# Minibinder contacts on a Streptomyces VOC domain protein

The site on this VOC domain-containing protein from Streptomyces posed a mixed chemical problem. Its strands offered aromatic and aliphatic side chains for burial, while the surrounding loops carried acids, a lysine and a histidine. A 64-residue minibinder had to cover the first surface while accommodating the second. All structures, and all judgments of whether a change strengthened, weakened or preserved binding, came from computation rather than measurement.

Target sequence: MPLQMELVAITLDCPDPLALAAFYQQATGFEPHPKSDAEFAGLNREDGLFIGFQRVEDYRAPSWPGQIVLQQLHICFKVVESLDEAEARLLELGAGKPDHQPHGDRARVLTDPAGHPFCIDTR

Starting binder: SMREYLARTMAELERDADEFSERYGPNSAPARSLVGILATARFSPKMKAVLDIAQDHVERVRAQ

Here is the predicted structure of the unmutated complex.
């Protein structure tokens, strides 16, 4: 019998919580927490999911797809826009685009300003 | 001490989470958000900063 589990929070390490929270806030429209600061920032999705951004000393960005600095996790967002439109907007907001794109035309991998890879997908 | 403050604040917020679950429903956004913030605080080296967020969340919910 499986456990009754719900995902209530995820946390990303970063060098600048306010900057990273601002990137995801502008990309997703999730609600920022007003007491966010230089040590920790947070967003909430409308259903209550909490997304935290935690400052760590001597931060090292993931080297994905390389394995020297492993990614912490790989978030995937469904977007209603076309992939080209969504990518263009995310690049404007400060995302990067790695050369390694393992999903062809189905989905795209980008990096957030802290270097965490994430996907956008229309399906 | 800071350690005692954080422990007392955490305990108070845990009671607030129980209250929000009871008042708004365990699956409501206000209740789930507080649970998630406190889950984050328990294990964060930035616990004070996370608890400040939690306290503000409680204040804002109660002001509505």
């Amino acid at each position: 019998m499986p456990l009754q589990m719900e995902l209530v929070a995820i946390t990303l390490d970063c060098p600048d919580p306010l900057a990273l929270a601002a990137f995801y806030q502008q990309a997703t429209g999730f609600e920022p927490h007003p007491k966010s600061d230089a040590e920790f920032a947070g967003l909430n999705r409308e259903d209550g999911l909490f997304i935290g951004f935690q400052r760590v000393e001597d931060y090292r960005a993931p080297s994905w797809p390389g394995q020297i600095v492993l990614q912490q996790l790989h978030i995937c967002f469904k977007v209603v826009e076309s992939l080209d439109e969504a990518e263009a907007r995310l690049l404007e907001l400060g995302a990067g685009k790695p050369d390694h794109q393992p999903h062809g035309d189905r989905a795209r991998v980008l990096t957030d300003p802290a270097g965490h890879p994430f996907c956008i997908d229309t399906r | 001490s800071m350690r005692e403050y954080l422990a007392r604040t955490m305990a108070e917020l845990e009671r607030d989470a129980d209250e929000f679950s009871e008042r708004y429903g365990p699956n409501s956004a206000p209740a789930r958000s507080l649970v998630g913030i406190l889950a984050t605080a328990r294990f964060s080296p930035k616990m004070k900063a996370v608890l400040d967020i939690a306290q503000d969340h409680v204040e804002r919910v109660r002001a509505q």

Initially, binder helix 2 lay across target Val8, Phe40 and Phe50, the following loop met target Glu39 and Gln54, and helix 3 ran from target Phe40 toward His33, Pro34 and Lys35. Each trial altered the binder and was compared with the baseline, the best design up to that point.

## Helix 3 and the histidine-bearing loop

In trial 1, H57Y was predicted to improve binding and entered the baseline. Binder His57 in helix 3 had no stable partner, whereas Tyr57 packed against target His33, plausibly because its longer aromatic side chain could reach that ring. Hydrogen bonds also appeared from binder Arg60 to target His33 and from binder Ser33 to the target Gly48 backbone.

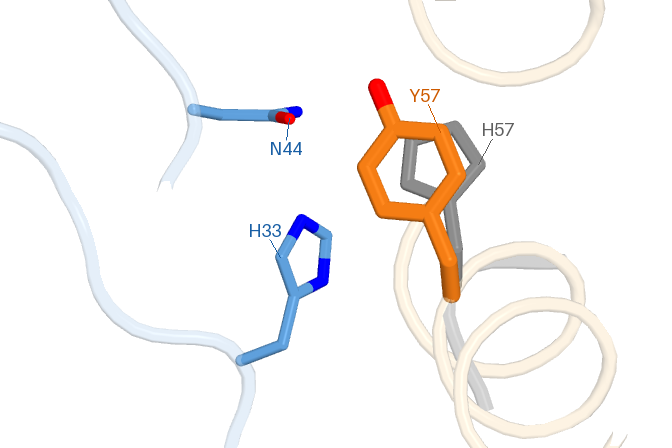
H57Y near target His33 and Asn44, with the old side chain gray, the new one orange and target residues blue. In every panel, a dashed line is a polar contact in that particular model; the discussion ignores those that don't recur across predictions.

Trial 2, D52K, left computed binding essentially unchanged and was not retained. Asp52 in helix 3 had only grazed target Lys35; Lys52 packed against it and formed a salt bridge with target Asp37. An exposed ion pair may gain little over contact with water, particularly beside another positive charge.

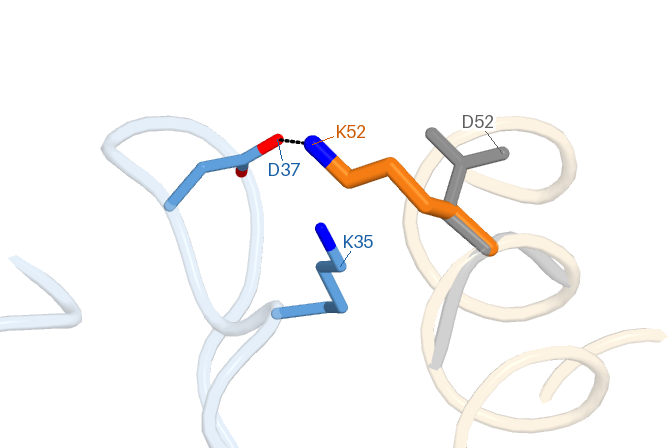
D52K with target Lys35 and Asp37.

## Helix 2 and the flanking contacts

With R32Y and R60L in trial 3, computed binding went down sharply. No reliable pose was obtained. Binder Arg32 in helix 2 had formed a salt bridge with target Glu6 and a hydrogen bond to the target Asp47 backbone, while Arg60 in helix 3 had engaged target His33 and Pro34. Neither replacement offered arginine's charge or multiple hydrogen-bond donors, but their effects could not be separated.

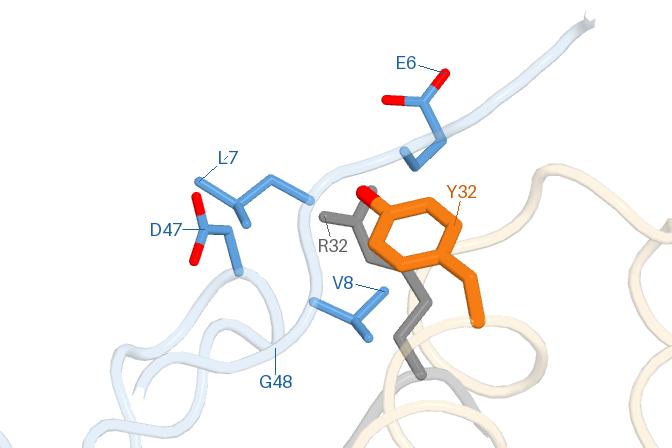
R32Y with target Glu6, Leu7, Val8, Asp47 and Gly48.

The variant in trial 4, N27K with A29N, was predicted to bind worse. Binder loop position 27 merely brushed target Glu6 with either side chain. In helix 2, Asn29 hydrogen-bonded to the backbone of target Glu46, which Ala29 had scarcely reached. However, binder Ser33 lost its hydrogen bonds to target Asn44 and Gly48, suggesting an unfavorable exchange.

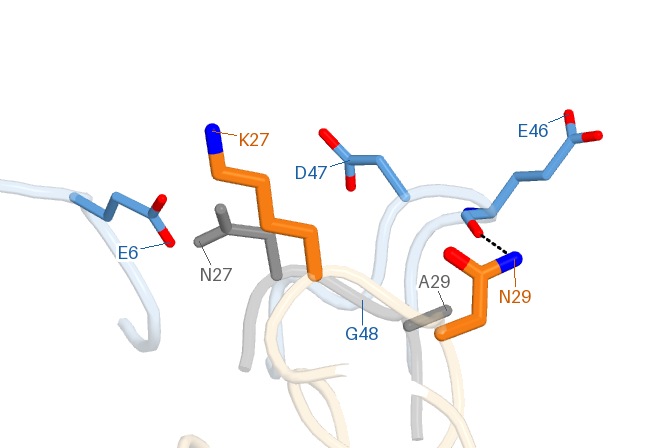
A29N and N27K with target Glu6, Glu46, Asp47 and Gly48.

Trial 5 combined P45V and D56E and was predicted to impair binding severely. Loop residue Val45 still rested on target Gln54, as the proline had, and Glu56 in helix 3 added target Pro34 to the Lys35 contact made by Asp56. Binder Lys46 also reached target Gln54, but binder Ser33 lost its bond to target Gly48 and binder Arg60 left target Pro34. Losing proline's rigidity or crowding Arg60 could have contributed.

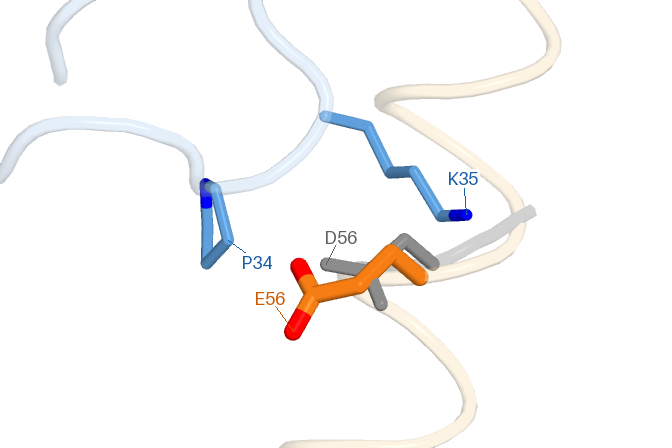
D56E with target Pro34 and Lys35.

After I37L in trial 6, computed binding went down. Both isomers packed from helix 2 onto target Phe50, and binder Val35 even regained a contact with target Val8. The contacts did not explain the decline, although isoleucine's shape may have fitted the ring better.

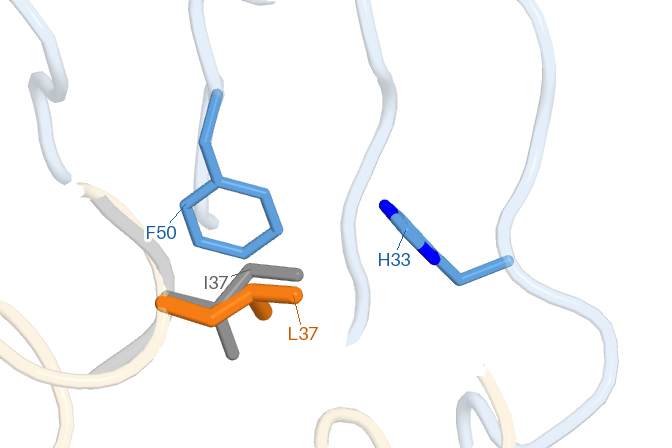
I37L with target His33 and Phe50.

In trial 7, S33E was predicted to impair binding greatly. Binder Ser33 in helix 2 had hydrogen-bonded to target Asn44 and the Gly48 backbone while sitting against that glycine. With glutamate, the binder could not be placed confidently, probably because a long side chain could not occupy so close an approach.

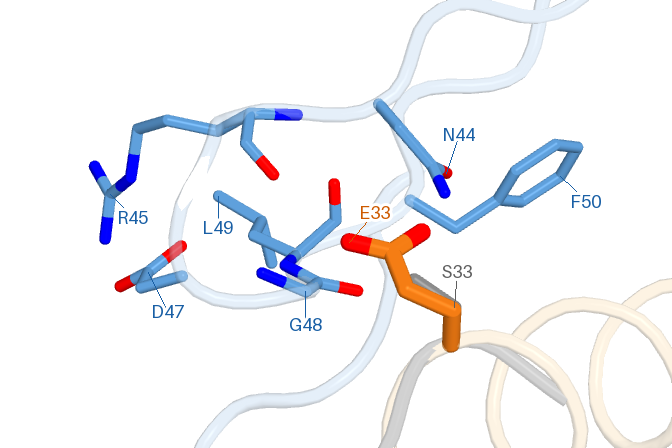
S33E, overlaid on the earlier design's pose, with target Asn44, Asp47, Gly48 and Phe50.

Trial 8 paired I37V with D56F, and the design was predicted to bind far worse. Its pose was uncertain. Valine offered less surface to target Phe50 than isoleucine, while phenylalanine replaced a small acid beside target Lys35 with a bulky ring. Either could have been responsible.

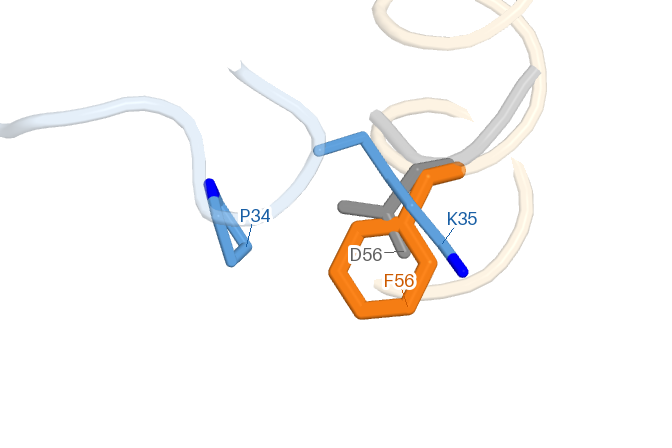
D56F with target Pro34 and Lys35.

For S33Q with D56M, in trial 9, computed binding went down steeply. Again no dependable complex emerged. Neutral glutamine fared like glutamate in place of binder Ser33, consistent with a size limit near target Asn44 and Gly48. Methionine also removed the acid beside target Lys35, however, so this was not a clean test.

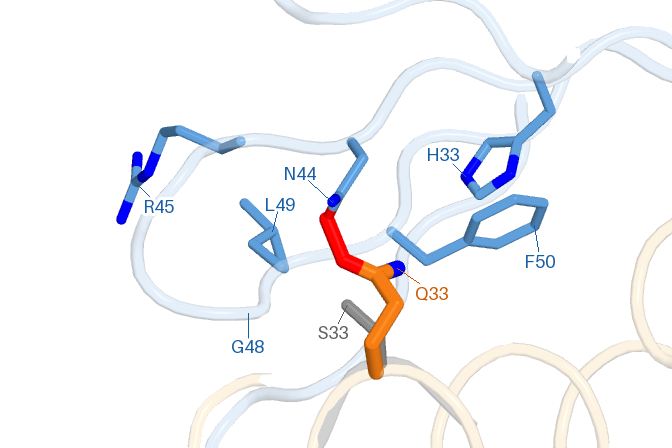
S33Q with target Asn44, Arg45, Gly48 and Phe50.

## The connecting loop and its neighbors

Trial 10 introduced K46S and M47A, and computed binding went up; both joined the baseline. Binder Lys46 had packed on target Glu39, Phe40 and Arg55, forming a salt bridge with the glutamate but approaching the like-charged arginine. Ser46 instead hydrogen-bonded to target Glu39 and Gln54. Relief of repulsion was a plausible benefit. Position 47 in helix 3 made no lasting target contact as either residue, yet an indirect contribution remained possible.

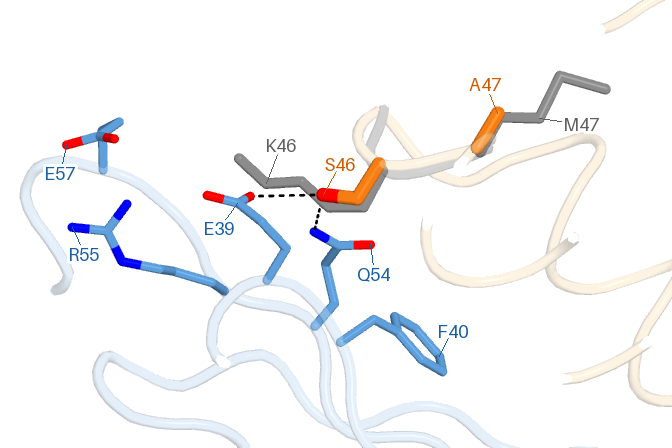
K46S and M47A with target Glu39, Phe40, Gln54 and Arg55.

With F43H and D52N in trial 11, the design was predicted to bind better, and both were carried forward. Binder position 43 in helix 2 had no persistent partner before or after, and Asn52 only skimmed target Lys35, as Asp52 had. Binder Ile53 lost its packing on target Phe40. These contacts did not account for the gain.

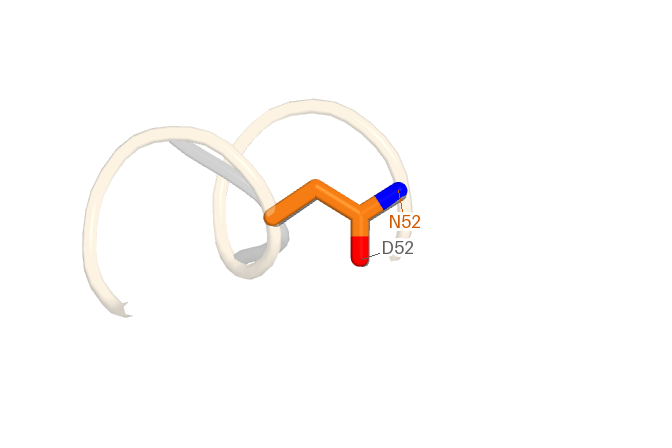
D52N, with no target residue near enough to be drawn.

## The helices against the strands and rim

Trial 12, N27K with G36V, was predicted to impair binding drastically. The model yielded no trustworthy pose. Binder Asn27 had been peripheral, near target Glu6, while Gly36 in helix 2 lightly touched target Val8, Ala9 and Phe50. Because Lys27 had permitted a pose in trial 4, crowding by valine seemed the likelier cause, though it was not tested alone.

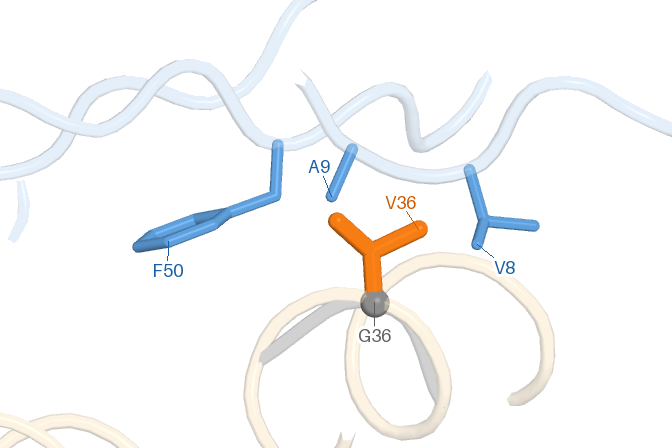
G36V, overlaid on the earlier design's pose, with target Val8, Ala9 and Phe50.

In trial 13, A29Q lowered computed binding. Binder Ala29 by then packed on target Asp47, whereas Gln29 made only glancing contacts along target Asn44 through Gly48. Binder Ser33 also lost its packing on target Gly48, suggesting that the larger residue disturbed the seating of helix 2.

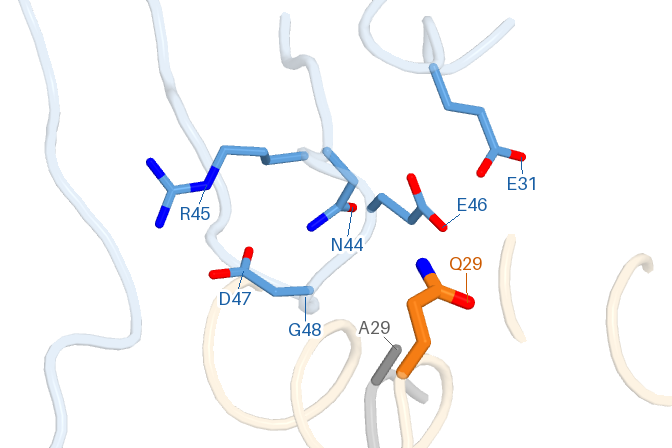
A29Q with target Asn44, Arg45, Glu46, Asp47 and Gly48.

The Y57H and R60E variant of trial 14 was predicted to bind much worse. Binder Tyr57 and Arg60 had held target His33, with the arginine also covering Pro34; neither replacement maintained a target contact. Renewed packing of binder Val35 on target Val8 did not compensate. The result agreed with trial 1 without isolating either position.

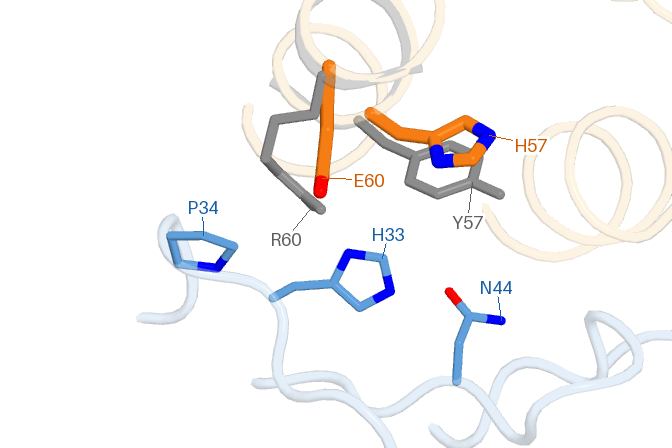
R60E and Y57H with target His33, Pro34 and Asn44.

Trial 15 combined A29S and N52S, and computed binding went down. Binder Ser29 traded alanine's packing on target Asp47 for a hydrogen bond to the target Glu46 backbone, while position 52 stayed marginal to target Lys35. Binder Ile53 shifted from target Ala41 to Phe40. As with every replacement of Ala29, binder Ser33 lost an interaction with target Gly48, pointing tentatively to position 29.

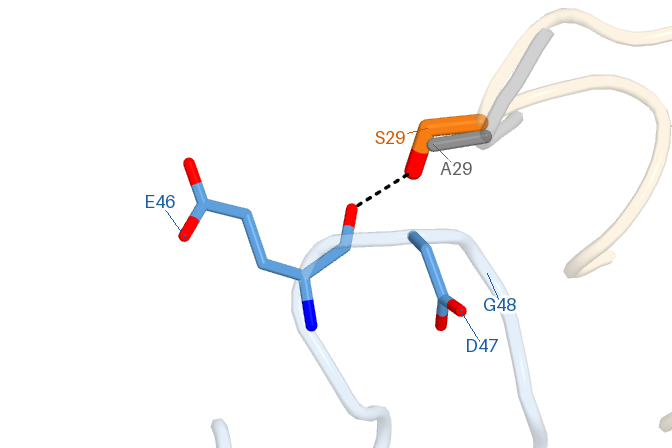
A29S with target Glu46, Asp47 and Gly48.

In trial 16, V50Y was predicted to impair binding severely. Binder Val50 in helix 3 had packed on target Phe40, and the tyrosine variant could not be positioned with confidence. The ring probably exceeded the space available.

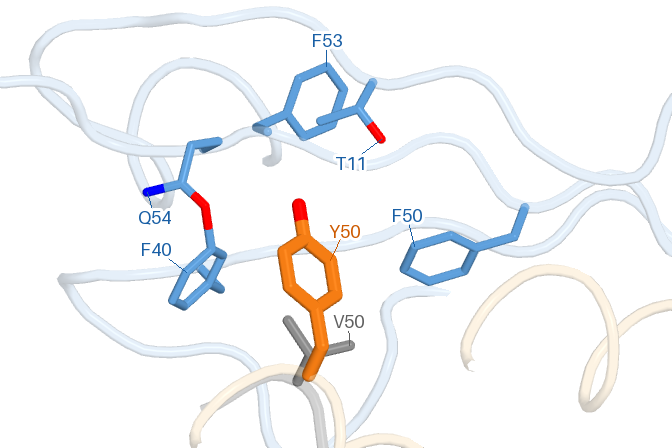
V50Y with target Thr11, Phe40, Phe50, Phe53 and Gln54.

## The assembled interface

The best design was that of trial 11, carrying F43H, K46S, M47A, D52N and H57Y. It had a confidently modelled interface and was predicted to bind far better than the starting binder.

Final binder: SMREYLARTMAELERDADEFSERYGPNSAPARSLVGILATARHSPSAKAVLNIAQDYVERVRAQ

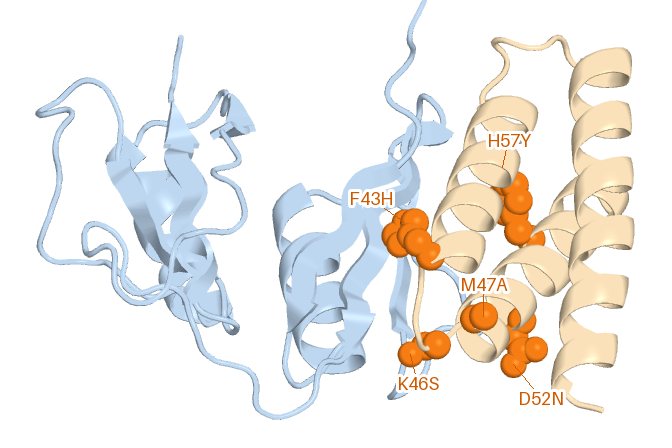
The final complex, with the target pale blue, the binder pale orange and side chains differing from the start as orange spheres.

At the center, the predictions favored compact side chains: binder Ile37, Thr40 and Val50 over target Phe40 and Phe50, probably with glycine at binder position 36. Near target Asn44, Asp47 and Gly48, they favored small Ala29 and Ser33 in the binder, alongside Arg32, whose salt bridge in the final model was to target Asp47.

At target Gln54, the preferred binder loop offered hydrogen bonds from Ser44 and Ser46 and packing from Pro45. Along target His33 to Lys35, the favored helix presented aliphatic Ile53, short acidic Asp56, aromatic Tyr57 and hydrogen-bonding Arg60. Support for binder positions 32, 36, 45, 46, 56 and 60 came only from paired changes, and positions 40, 44 and 53 were never varied.

The predictions argued against enlarging binder positions 29, 33 and 50, reshaping Ile37 or removing the arginines, and more tentatively against a positive charge beside target Arg55. Added polar contacts at the rim brought no predicted advantage when they were exposed or came at the expense of Ser33's close fit.